The binder covers a surface made mostly of strands on an inclusion body protein from Halomonas, where an exposed strand edge lies among hydrophobic, polar and charged side chains.

Target: MERSTTPQIIDILMAVDADTIASNYLPGTPSKPTPIDETMIYLIVRQDNGAFGEGTGELKVTARTLDTLRWRETSLSANATYSAILYQYEPVGGKQNILSTPYPVVAEVKTPLPVPGDPLHPVTQTINSYFWSAQAVAEGEITYAFNFMLTDRDNIVQGYYSWDPFIQVTA

Starting minibinder: MKRLKRKSKKGYVASLEVDDNNKILMVYLYDKDGKLADVEADEEADRIQQAIVLLFQNEGPKNFEEEEQ

Predicted complex (target, then binder):
């Protein structure tokens, strides 16, 4: 079986049901975020990068050593009503040192955005993109938590929350 | 809170915002023209950023200059 020698980039989108979370869970603190039910979280990757549970809070991402993992977050309203903001990665269980320590990045991206009344002719805007990056550095399986904050439209904190999905790294 | 920087051979400048314990709070990569690079689309920029961050994670701030803020 032929394997690619080129490391891949694995984009992980974490969408959260922010309205239900804000309504049904105590707000927690940054150091003690409130654990939430898996049904509040939708973790999405390319088809080839999900070993189990694509589109659910129990996603097991599959990666190879030297692959880059990038996490981005959004609320279901795409941050229009509540903003979801990843603020802390924590290894929870499994083998240690499978990933380099994830770090947050701000990148400037040029994004075509729709024009009201003329959606077939978008206009490119320069926007900042926020994501967390890590490299898979050893084989194994890890359970991790990516803690996130919810704010409302006035930047008033609604709470701090956690959920712990999985990553599997192969050679 | 402080900013630490390191210039690459290709003219990129990485700026790492860190806390008092050298935990990375944010990473910025500026291109040779001083603009924030699109590390999502520019593979070379992404690799340079990752290499500089790994250097910091493995060796700490000794290979970085402090920025005045």

All structures and outcomes here are computed, not measured, and reflect how a model rates each mutant's interface. Each mutant is made from the best design so far, called the working design, and compared with it. All changes are in the binder.

In the binder's helix, Gln49 rests on target Val105, and Gln50 hydrogen-bonds to target Thr68. How does Q49M+Q50E alter recognition of the target?

Prediction: Recognition improves, and both changes are kept. Those contacts persist, Glu50 also reaches target Gln135, and binder Glu40 trades target Phe131 for Arg70 and Val109. Methionine may suit the hydrophobic valine better, but either change could be responsible.

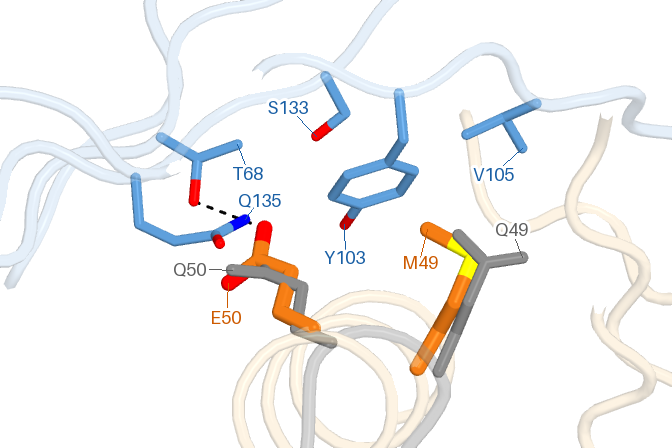
Q49M+Q50E near target Thr68, Val105 and Gln135, with old side chains gray, new ones orange and target residues blue. These views use one predicted model apiece and draw its polar contacts as dashes; only those that persist from model to model count as bonds in the text.

Binder Lys35 now has no steady partner, while helix residue Arg47 touches target Pro7 and hydrogen-bonds to Thr68 and the Leu66 backbone. Is K35T+R47K expected to bind worse than the working design?

Prediction: Yes, worse. Thr35 only grazes target Glu108, and Lys47 holds none of arginine's contacts. Lysine probably cannot reproduce the hydrogen bonds of the broader guanidinium group.

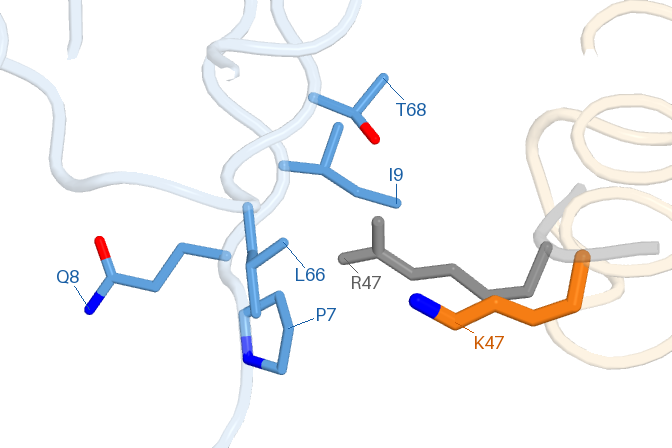
R47K beside target Pro7, Leu66 and Thr68.

In a binder loop, Val39 touches target Phe131, while Glu40 forms a salt bridge with target Arg72 and contacts Arg70, Val109 and Ser129. Is modelled binding preserved, improved or reduced following V39I+E40Q?

Prediction: Reduced. Ile39 adds target Ala107, and Gln40 touches target Phe131 but retains only Ser129 of its former partners. Losing the salt bridge is a plausible cause.

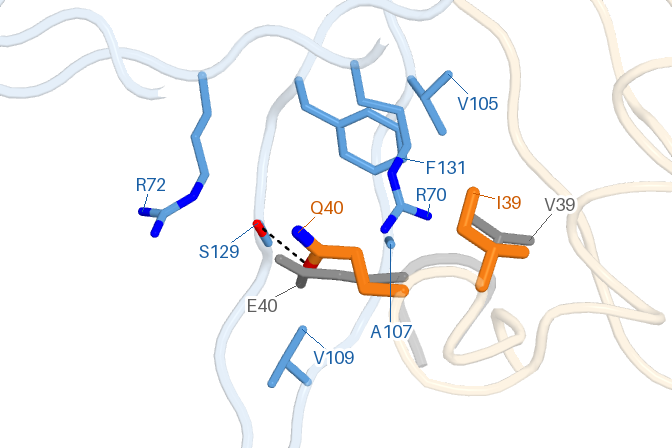
V39I+E40Q with target Arg72, Ala107, Ser129 and Phe131.

Val27, in the binder's third strand, lies against target Tyr103 and makes backbone hydrogen bonds with target Pro104 and Val106. Is V27K harmful or helpful?

Prediction: Very harmful, apparently. The model cannot place the binder with confidence. Replacing a strand-favoring valine with a long, charged side chain may disrupt the pairing of the two strands.

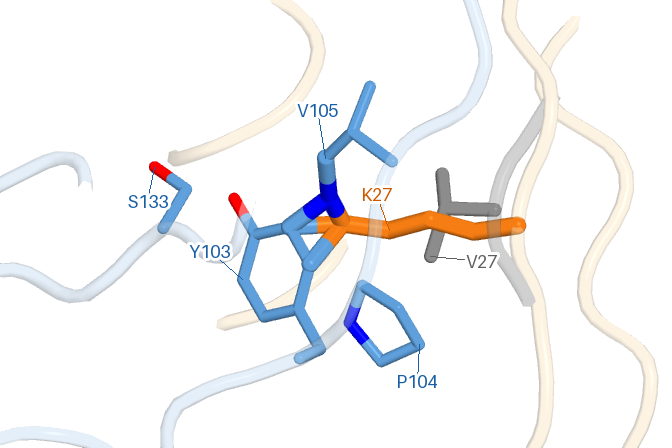
V27K near target Tyr103, Pro104 and Val105.

On the binder's helix, Glu50 contacts target Thr68 and Gln135, and Val53 meets target Tyr103. Does E50W+V53L undermine what the working design does well?

Prediction: Yes, severely. No reliable arrangement of the complex emerges. Both replacements are larger, so crowding between helix and target is one possible explanation.

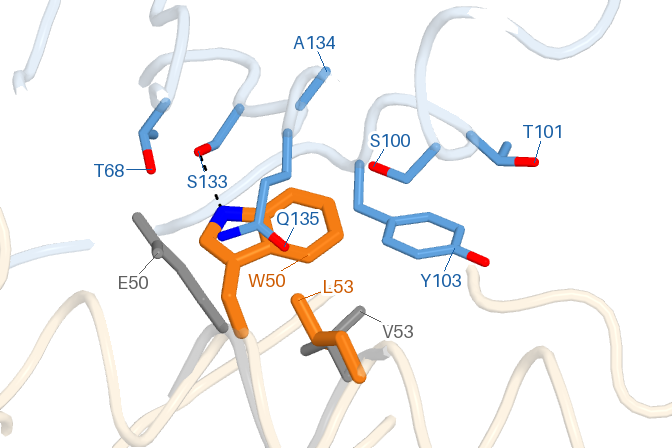
E50W+V53L with target Thr68, Tyr103 and Gln135.

Asp46, also in the binder's helix, only brushes target Ile9 and Thr68. How does D46F alter recognition?

Prediction: Recognition improves, and D46F is carried forward. Phe46 nestles against target Ile9, Thr68, Arg70, Phe131 and Ser133, and binder Arg47 also gains Ile9. The ring probably fills a partly hydrophobic patch that the small, charged aspartate leaves uncovered.

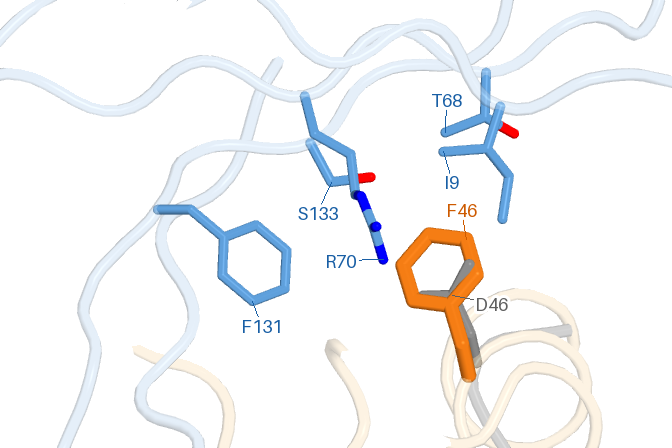
D46F among target Ile9, Thr68, Arg70, Phe131 and Ser133.

Binder loop residue Leu36 lies along target Val106, Ala107 and Glu108, and helix residue Gln57 hydrogen-bonds to the target's Thr101 backbone. Is L36F+Q57N a poorer binder in the model?

Prediction: Yes, poorer. Phe36 retains only Glu108, and Asn57 scarcely reaches Thr101. The ring may fit the strand badly, and the shorter amide may fall short of its partner.

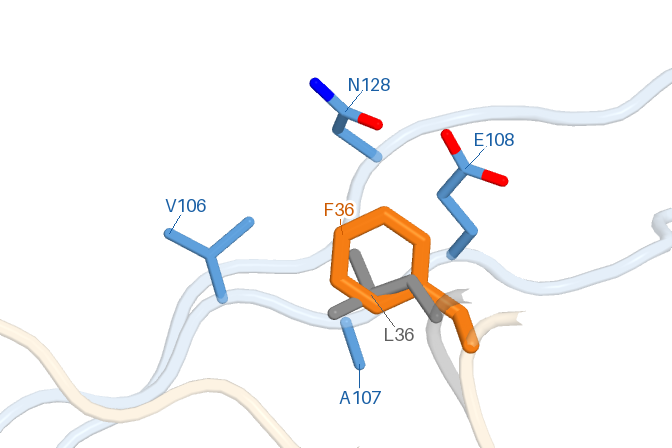
L36F beside target Val106, Ala107 and Glu108.

Asn63 sits in a binder loop without steady target contact. Does N63Y preserve, improve or reduce computed binding?

Prediction: Binding is preserved, and the working design stays as it is. Tyr63 finds no lasting partner either, which likely explains the similar result.

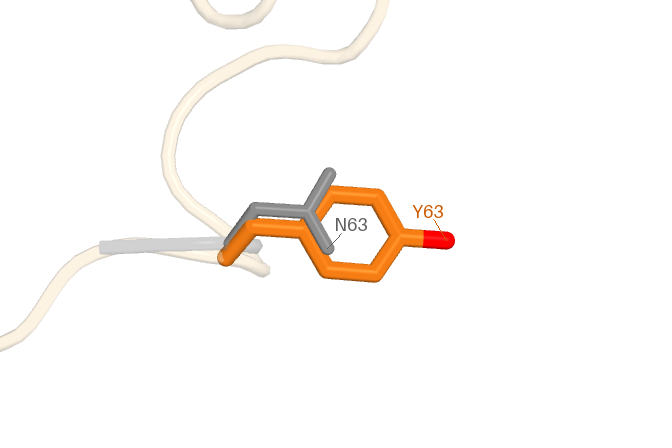
N63Y, with no target residue close enough to draw.

Met26, in the binder's third strand, spans target Pro104, Val105, Val106 and Tyr130, while binder Val53 touches target Tyr103. Does M26S+V53F help or harm?

Prediction: It appears to do great harm. Phe53 still meets Tyr103, but Ser26 merely grazes Pro104, and binder Ile24 and Leu36 lose hydrophobic contacts. Serine is probably too small and polar for this patch, though Phe53 may contribute.

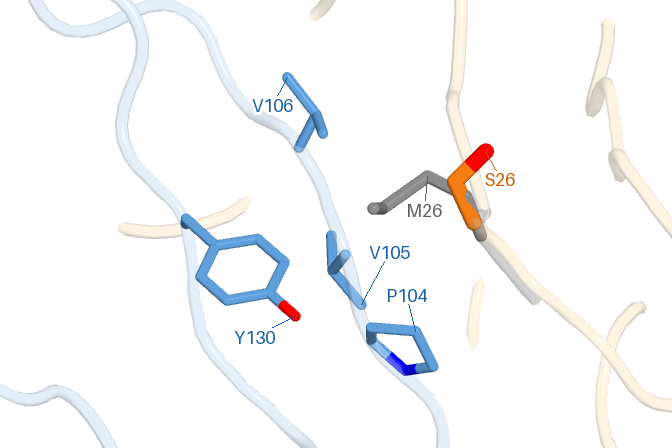
M26S with target Pro104, Val105, Val106 and Tyr130.

Binder loop residue Ile24 leans on target Tyr103, near the patch under binder Met26. Does I24Y+M26L undercut the working design?

Prediction: Yes, by a wide margin. Tyr24 hardly contacts Tyr103, and Leu26 keeps target Pro104 and Val106 but loses Val105 and Tyr130. Leucine is still hydrophobic, so shape and reach seem to matter too, although the two changes cannot be separated.

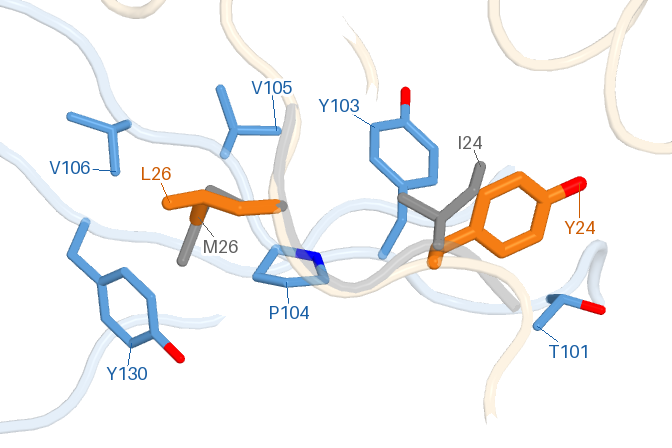
I24Y+M26L near target Tyr103, Pro104, Val106 and Tyr130.

Binder Val39 rests on target Phe131, and helix residue Leu54 skims target Ser100 and Gln135. What does V39A+L54I do to recognition?

Prediction: Recognition improves, and both changes join the working design. Ala39 lightly touches target Arg70, Ala107 and Phe131, Ile54 grazes Gln135, and binder Leu36 loses target Val106. These contacts do not explain the gain.

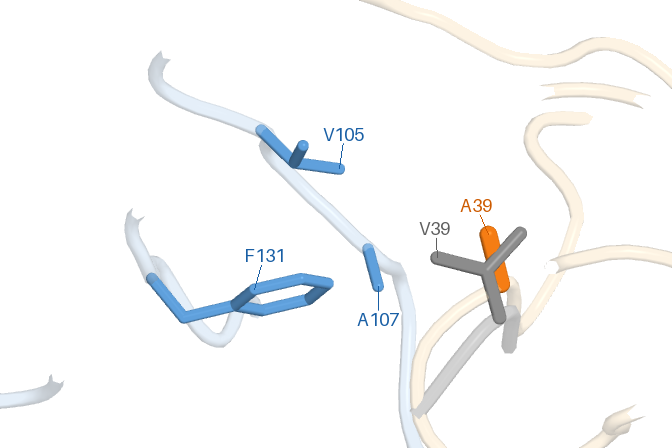
V39A beside target Val105, Ala107 and Phe131.

Binder Leu36 now touches target Glu108, while binder Arg47 lies on target Ile9 and hydrogen-bonds to Thr68 and the Pro7 backbone. Is L36D+R47A expected to bind less well?

Prediction: Yes, less well. Asp36 puts a negative charge beside Glu108, Ala47 loses arginine's contacts, and binder Ala37 loses its backbone hydrogen bond with Glu108. Repulsion and lost anchoring may both contribute.

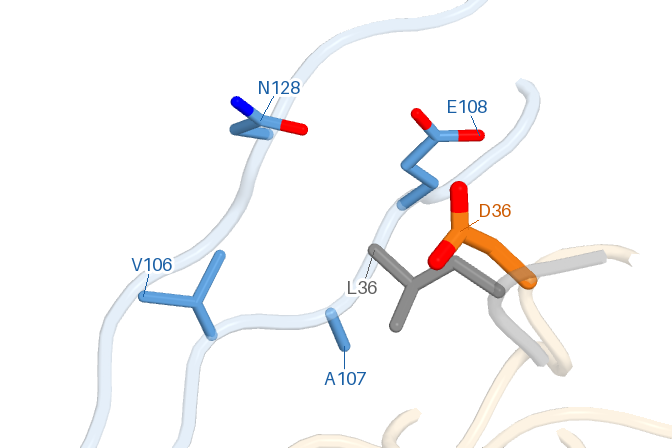
L36D near target Ala107 and Glu108.

Neither Ile48 in the binder's helix nor Asn63 in its loop steadily contacts the target. Is modelled binding preserved, improved or reduced by I48T+N63Y?

Prediction: Preserved, and neither change is adopted. Thr48 and Tyr63 are also without partners, suggesting that both positions lie outside the interface.

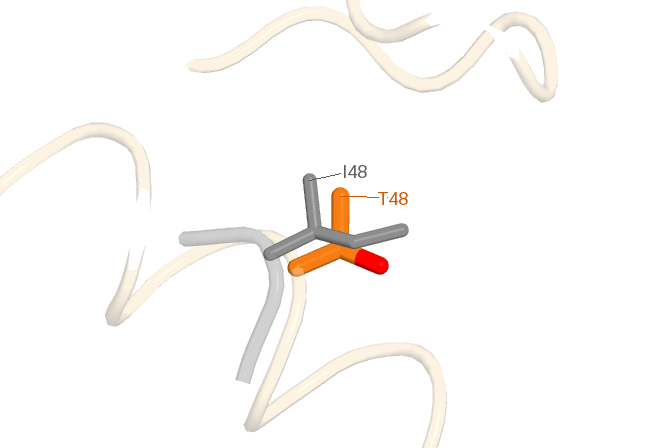
I48T, with no target residue near enough to show.

Binder Ile24 meets target Tyr103, and binder Arg47 engages target Pro7, Ile9 and Thr68. Is I24D+R47N helpful or harmful?

Prediction: Very harmful, apparently. The binder's placement becomes too uncertain to read contacts from. A charge at a hydrophobic contact and a shortened hydrogen-bonding side chain may loosen two parts of the interface together.

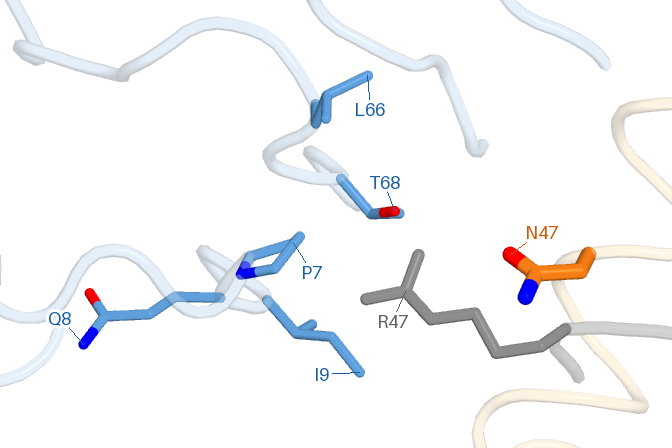
R47N with target Pro7, Ile9 and Thr68.

Binder loop residue Ala41 has no stable target contact. Does A41N undermine the working design?

Prediction: No, it keeps pace, but is not retained. Asn41 just brushes target Val109, presumably too lightly to matter.

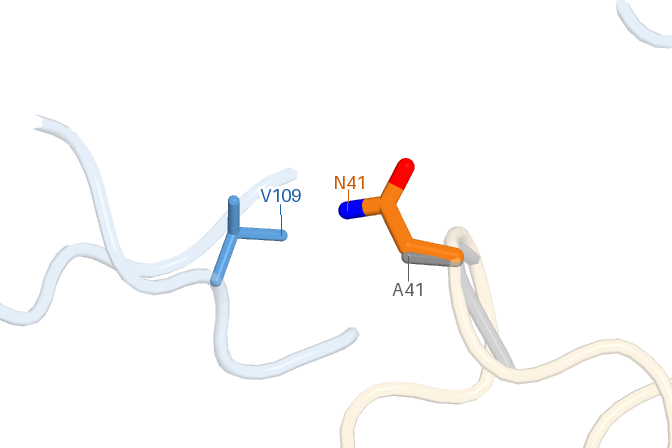
A41N beside target Val109.

Arg3, in the binder's first strand, has no steady partner on the target. How does R3K affect recognition?

Prediction: Recognition is essentially unchanged, and Arg3 stays. Lys3 keeps the charge and likewise makes no lasting contact, so the interface probably feels little difference.

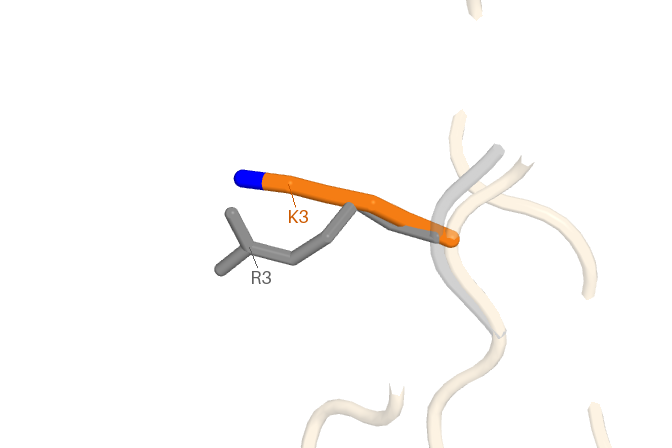
R3K, with no target residue within drawing range.

Binder Glu40 forms a salt bridge with target Arg72, hydrogen-bonds to target Ser129 and, through backbone, Arg70, and touches target Val109 and Phe131. Is E40A computed to bind worse than the working design?

Prediction: Yes, far worse. Ala40 has no steady contact, and the binder shifts position. This single change suggests that glutamate anchors the loop, consistent with the setback in the mutant containing E40Q.

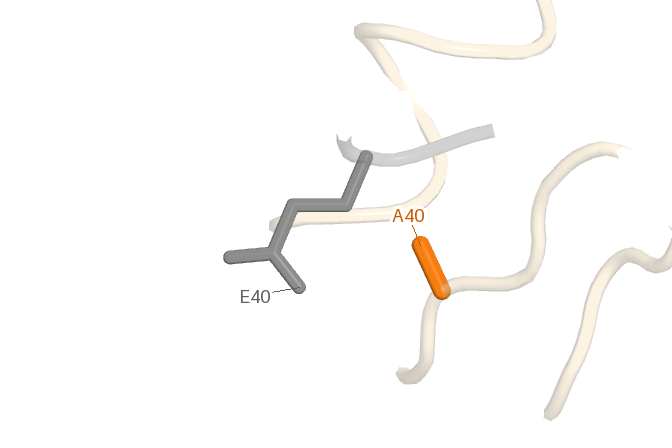
E40A, with the old binder laid onto the new pose and no target residue close enough to draw.

The best design overall carries V39A+D46F+Q49M+Q50E+L54I. It is predicted to be far better than the starting binder, and its interface is modelled with confidence.

Final sequence: MKRLKRKSKKGYVASLEVDDNNKILMVYLYDKDGKLADAEADEEAFRIMEAIVILFQNEGPKNFEEEEQ

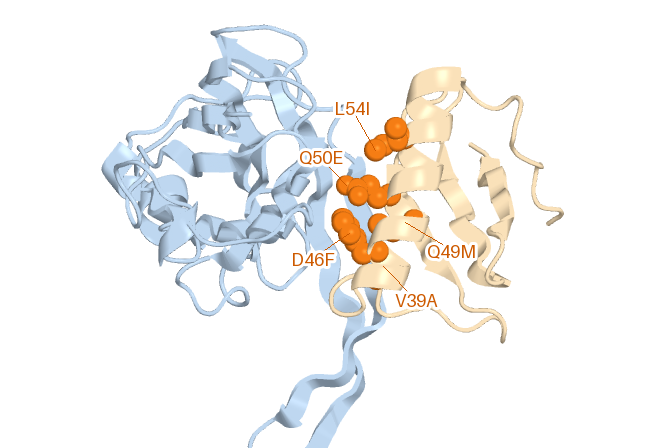
The final complex, with the target pale blue, the binder pale orange and side chains that differ from the start as orange spheres.

The predictions favor a binder strand that pairs with the target's backbone at Pro104 and Val106, with well-fitted hydrophobic side chains around it. Binder Ile24, Val27 and Val53 meet target Tyr103, Met26 reaches target Tyr130, and Met49 covers target Val105.

They also favor an aromatic ring at binder position 46, against target Ile9 and Phe131, which is the only gain traced to a single change. Glutamate is preferred at binder position 40, facing target Arg72. Arginine appears to suit position 47, reaching target Pro7 and Thr68, although it is only ever replaced alongside another change. Support for binder Ala39, Met49, Glu50 and Ile54 likewise comes from pairs.

The predictions argue most directly against lysine at binder position 27 and alanine at 40. Paired changes also caution against aspartate at 24 or 36, shorter side chains at 26, 47 or 57, and extra bulk at 24, 36, 50 or 53. The substitutions tried at binder positions 3, 41, 48 and 63 make little predicted difference.